# Mutating a minibinder against quinol monooxygenase

The target was quinol monooxygenase from Bacillota.

Target sequence: MIKIVAKNYVKADKVKDYIELAKKLVIATNDKDAGCVHYQLYQDTKDPQVLTFLEEWESEEHLKQHMEAEHFKEMVPALSKFQEKPGELNIYRVAE

Starting binder sequence: SKLLKEFAEKVEEFLEKKKDKMDPILRKIILEMKEKIVKLGEDLSDEEFKKEVKNYGPPIGGLFNVIQYFLYNFANLENDEEGKKYFESGIENR

All structures and effects on binding were predicted by computation, and none was measured.

## Round 1: N73R

For N73R, the predicted outcome was a loss of affinity. Asn73, in binder helix 4, had rested against target Pro86 and hydrogen-bonded to the backbone of Gly87. Arginine kept that bond and reached target Glu88 and Leu89, but gave up Pro86. The compact amide probably fitted this loop better, and the starting sequence remained the working design.

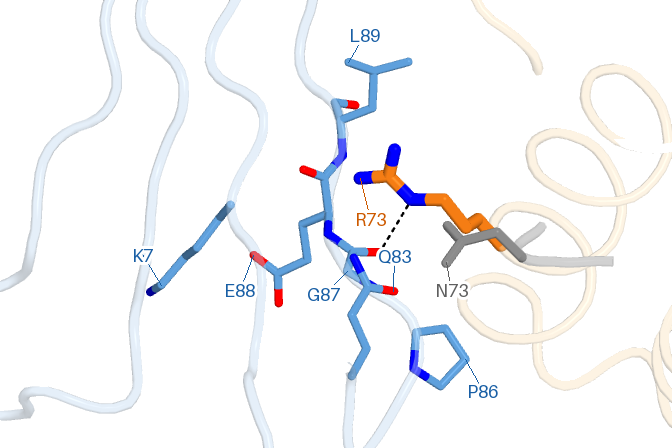
N73R near target Pro86, Gly87, Glu88 and Leu89, with the old side chain gray, the new one orange and target residues blue. The close-ups each come from a single predicted structure, whose polar contacts are dashed; the description keeps to bonds found in a majority of the models.

## Round 2: K28L+F70L

Consider K28L+F70L. Relative to the working design, predicted affinity was sharply lowered, and the binder could not be placed reliably. Lys28, in binder helix 2, had formed a salt bridge with target Glu60, while Phe70, in helix 4, had lain against target Met67 and Phe72. Leucine offers neither a charge nor a broad aromatic face, so either mutation could have been responsible. Both were discarded.

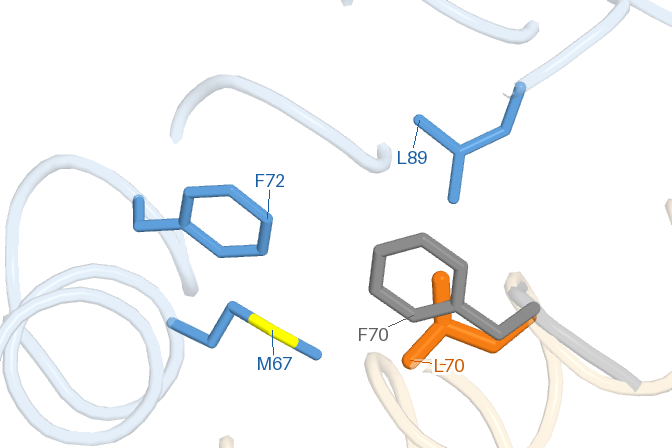
F70L beside target Met67, Phe72 and Leu89, with the variant superimposed on the earlier design.

## Round 3: D23R

The binder was altered by D23R, and its predicted grip was greatly loosened. Asp23, in a binder loop just before helix 2, had touched target Ile91. With arginine, no dependable arrangement of the complex emerged. A long, positive side chain may have been hard to accommodate where a short, negative one had sat, and Asp23 was retained.

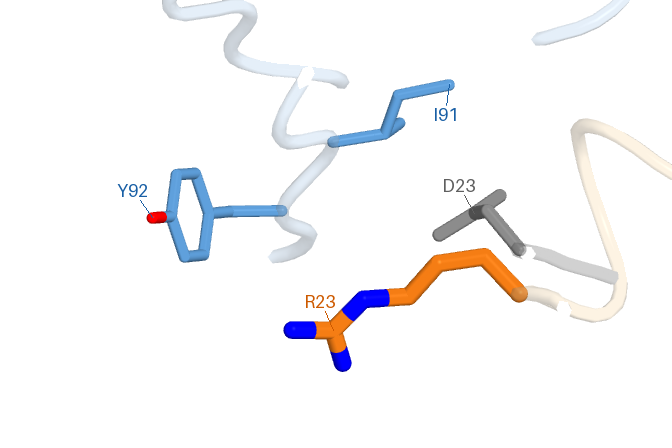
D23R with target Ile91 and Tyr92.

## Round 4: P58S

For P58S, the prediction was a gain of affinity. Pro58, in a binder loop, had only grazed target Glu70, and serine made no persistent contact with the target, so the contacts did not explain the gain. Removing the proline ring may have let the loop settle more comfortably. Ser58 entered the working design.

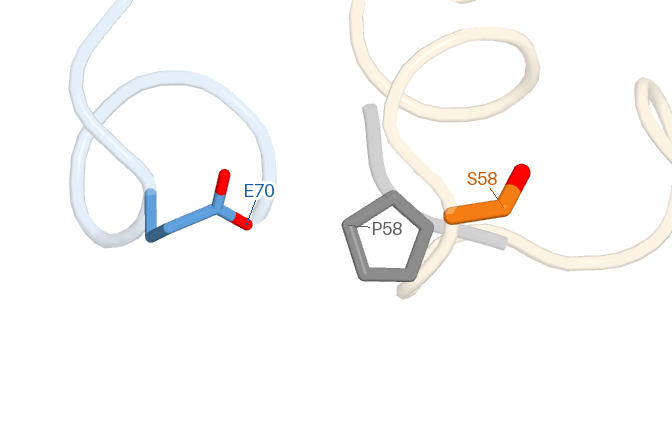
P58S with target Glu70.

## Round 5: L77N

With L77N, predicted affinity fell below that of the working design. Leu77, in binder helix 4, had leaned on target Pro86, whereas asparagine hydrogen-bonded to the backbone of target Gly87. Binder Asn73 lost its own bond to that residue, although binder Tyr56 and Phe70 gained contacts with target Pro77 and Leu89, respectively. Giving up nonpolar packing on the proline appeared to be a poor trade, and leucine stayed.

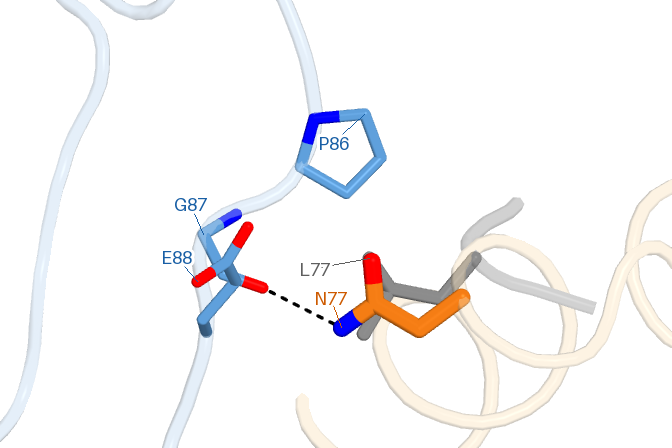
L77N near target Pro86, Gly87 and Glu88.

## Round 6: I25M

Altering the binder by I25M loosened its modelled grip. Ile25, in binder helix 2, had contacted target Glu60 and Ile91. Methionine still met Glu60 but touched target Ile2 in place of Ile91. The branched isoleucine may have filled this site better than a longer, more flexible chain, and it was kept.

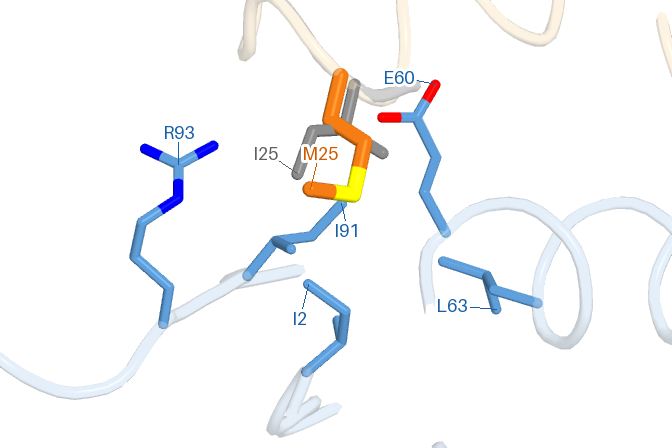
I25M among target Ile2, Glu60, Leu63, Ile91 and Arg93.

## Round 7: M33I

The predicted outcome of M33I was a gain of affinity. In the working design, Met33 of binder helix 2 had rested on target Met67. Isoleucine touched both Met67 and Glu68, and binder Leu63 also came against target Glu68. A shorter hydrophobic side chain plausibly let both binder helices sit more snugly on the target helix. The mutation was carried forward alongside P58S.

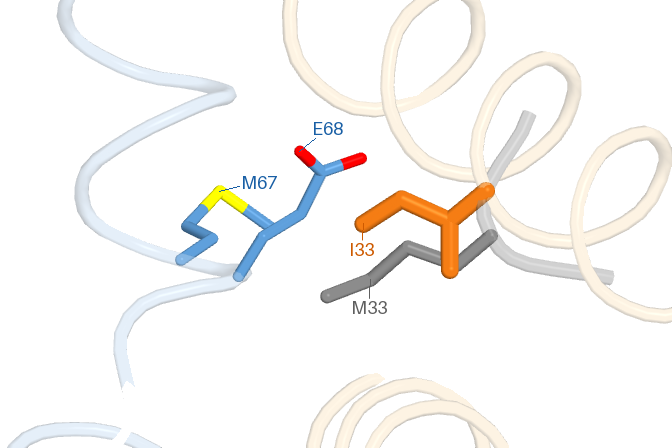
M33I beside target Met67 and Glu68.

## Round 8: I33K+G90L

Consider I33K+G90L. Predicted affinity dropped far below that of the working design, and the binding geometry became uncertain. Lysine put a charge where binder Ile33 had packed against target Met67 and Glu68, which may have been costly despite the nearby glutamate. Gly90, in a binder loop, had made no lasting target contact, but leucine there could have strained the backbone. The effects could not be separated, and neither mutation was kept.

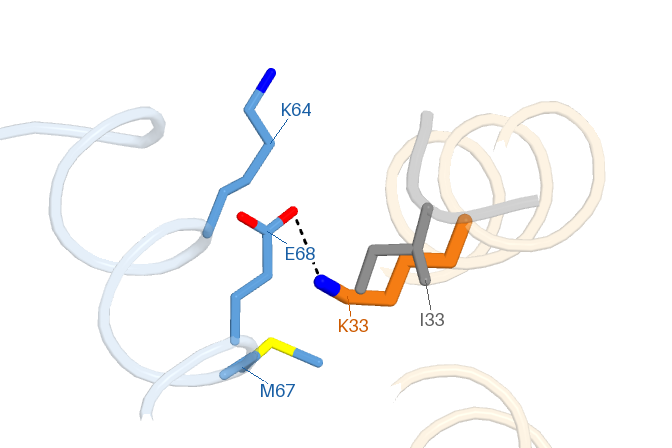
I33K with target Lys64, Met67 and Glu68.

## Round 9: N76I

The binder was altered by N76I, which loosened its predicted hold. At this helix 4 position, asparagine and isoleucine both touched target Pro86, but the mutant lost the hydrogen bond from binder Asn73 to the backbone of target Gly87. The branched side chain may have shifted the helix against the target loop. Asn76 remained.

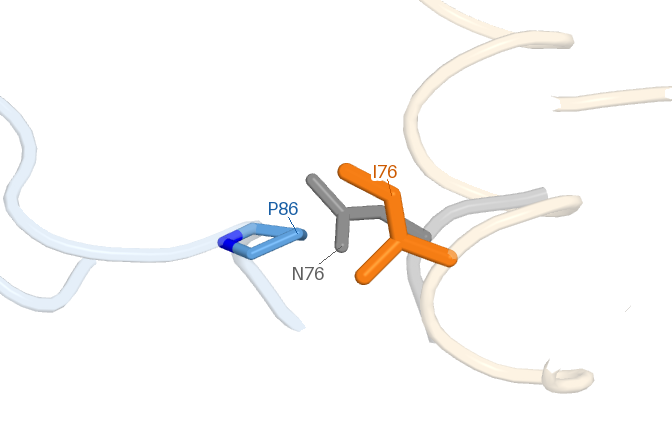
N76I beside target Pro86.

## Round 10: L77I

For L77I, the prediction was a large loss of affinity. Binder Leu77 had packed against target Pro86, whereas isoleucine only brushed Pro86 and Gly87. The two side chains are isomers, but isoleucine branches closer to the backbone. Together with L77N, this suggested that the site favored leucine's shape as well as its nonpolar character. The mutation was dropped.

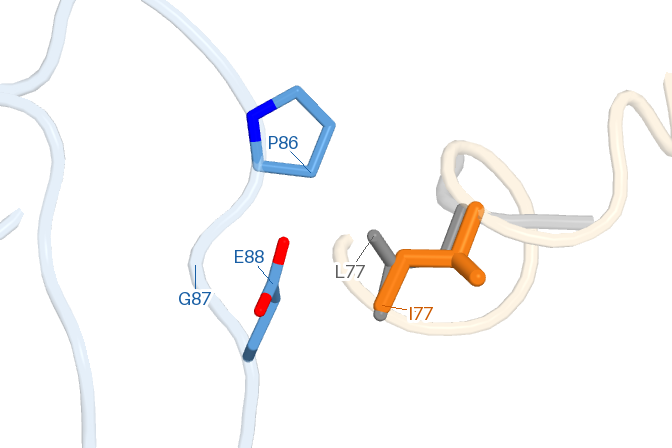
L77I near target Pro86, Gly87 and Glu88.

## Round 11: N76G

Relative to the working design, N76G greatly lowered the computed affinity. Glycine had no side chain to lay against target Pro86, and binder Asn73 and Leu77 lost their packing there too, while binder Ile33 parted from target Met67. New contacts, including a hydrogen bond from binder Asn73 to target Gln83, did not compensate. Asn76 seemed to help seat helix 4 in a way that neither glycine nor isoleucine could, and it was retained.

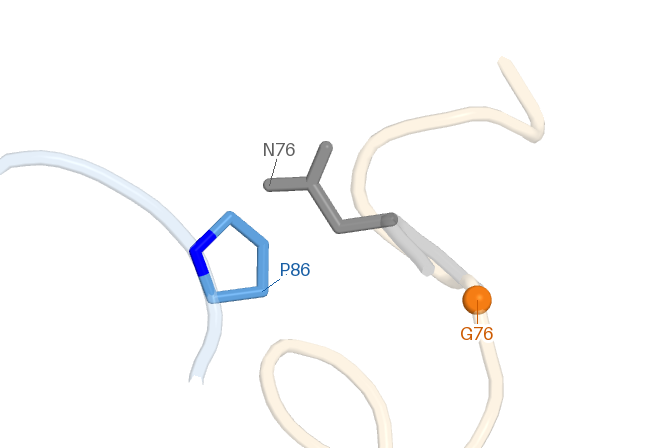
N76G beside target Pro86.

## Round 12: I25T+Y69D

The binder was altered by I25T+Y69D, and its predicted grip became much looser, with no trustworthy placement on the target. Binder Ile25 had touched target Glu60, and Tyr69, in helix 4, had covered target Val76 and Ser80. Threonine reduced the nonpolar surface at one site, while aspartate replaced an aromatic ring with a small charged group at the other. Either or both could have mattered, and the pair was set aside.

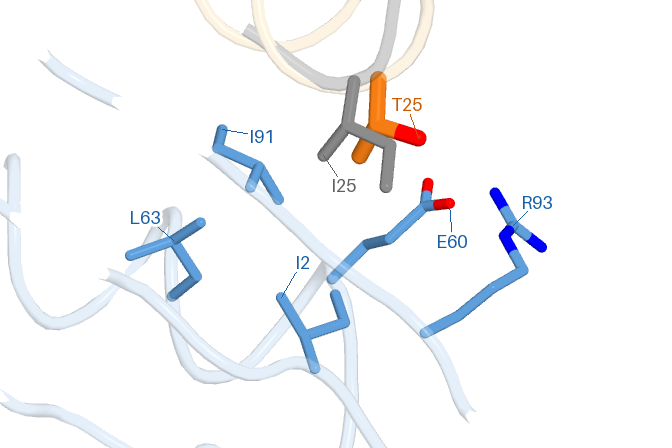
I25T near target Ile2, Glu60, Leu63 and Ile91, with the variant superimposed on the earlier design.

## Round 13: N73Y

The predicted outcome of N73Y was a large loss of affinity. Tyrosine preserved the packing on target Pro86 and the backbone hydrogen bond to Gly87. However, binder Leu77 left Pro86, and binder Leu26 moved from target Leu89 to Met67. As with arginine, a larger residue apparently kept the bond at the expense of the surrounding fit. Asn73 stayed.

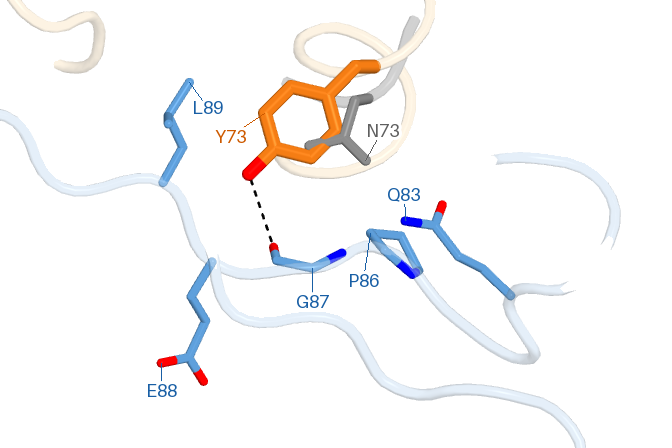
N73Y among target Gln83, Pro86, Gly87, Glu88 and Leu89.

## Round 14: Y56P

Consider Y56P. Relative to the working design, predicted affinity was raised. Neither tyrosine nor proline at this binder loop position touched the target consistently, but binder Asn73 gained packing against target Gly87. The benefit was probably indirect, perhaps because proline restricted the loop ahead of helix 4. Y56P joined P58S and M33I.

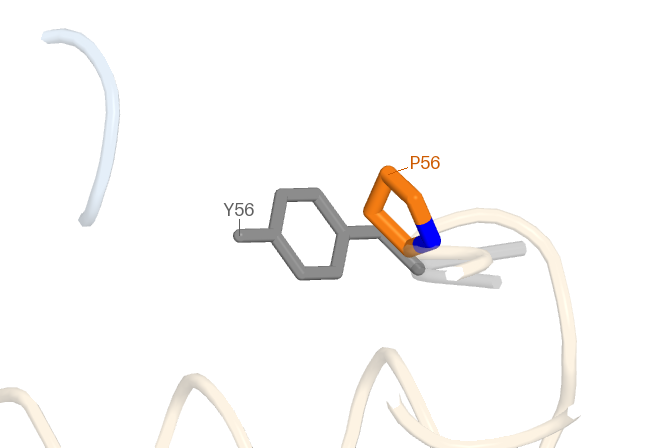
Y56P, with no target residue near enough to be drawn.

## Round 15: N76I

The binder, now carrying Pro56, was again altered by N76I, and its predicted grip was loosened. Isoleucine maintained contact with target Pro86, but binder Asn73 lost both its hydrogen bond and its packing with target Gly87. This repetition supported the inference that position 76 influenced how Asn73 met the target loop. The working design was unchanged.

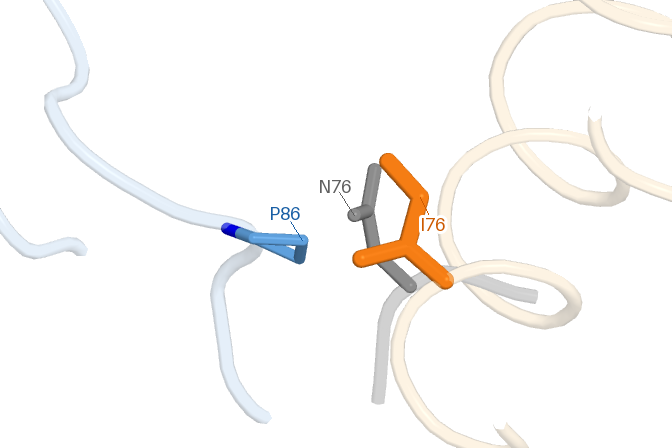
N76I with target Pro86.

## Round 16: V11A+I60V

For V11A+I60V, the predicted outcome was a gain of affinity. Binder positions 11, in helix 1, and 60, in helix 4, had no sustained target contact before or after. Elsewhere, binder Ile25 met target Ile91, binder Pro56 met target Glu74, and a backbone hydrogen bond linked binder Ser58 to target Lys73. The smaller side chains may have adjusted the binder's internal packing, though neither could be credited alone. Both were kept.

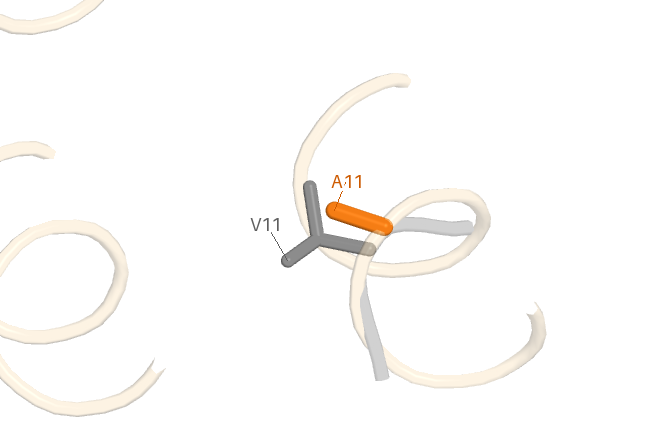
V11A, with no target residue near enough to be drawn.

## What the target favored

The best design carried V11A+M33I+Y56P+P58S+I60V. It was predicted to bind far better than the starting design, and its interface was modelled with confidence.

Final binder sequence: SKLLKEFAEKAEEFLEKKKDKMDPILRKIILEIKEKIVKLGEDLSDEEFKKEVKNPGSPVGGLFNVIQYFLYNFANLENDEEGKKYFESGIENR

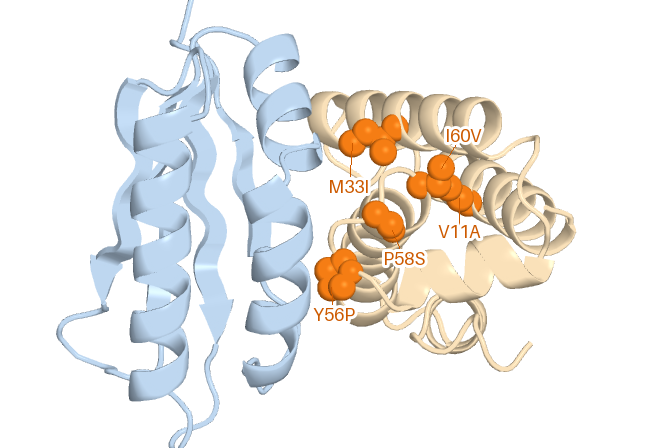
The final complex, with the target pale blue, the binder pale orange and side chains that differ from the start as orange spheres.

In binder helix 2, the predictions favored hydrophobic side chains flanked by charges. Ile25, Leu26, Ile29 and Ile33 covered a target surface that included Leu63, Met67, Leu89 and Ile91, and isoleucine outperformed methionine at both 25 and 33. Binder Lys28, Glu32 and Lys36 formed salt bridges with target Glu60, Lys64 and Glu68, respectively, although none was tested alone.

In binder helix 4, the nonpolar and aromatic residues Leu63, Val66, Tyr69 and Phe70 lay along the target from Met67 to Ser80. Around target Pro86 and Gly87, the predictions preferred binder Asn73, Asn76 and Leu77 to every replacement tried. Away from the main contacts, they favored proline at binder position 56, serine at 58, and Ala11 together with Val60.

The predictions argued against bulky residues at binder position 73, glycine or isoleucine at 76, asparagine or isoleucine at 77, and arginine at 23. Less certainly, because the evidence came from paired mutations, they also discouraged placing a charge at 33 or removing the aromatic rings at 69 and 70.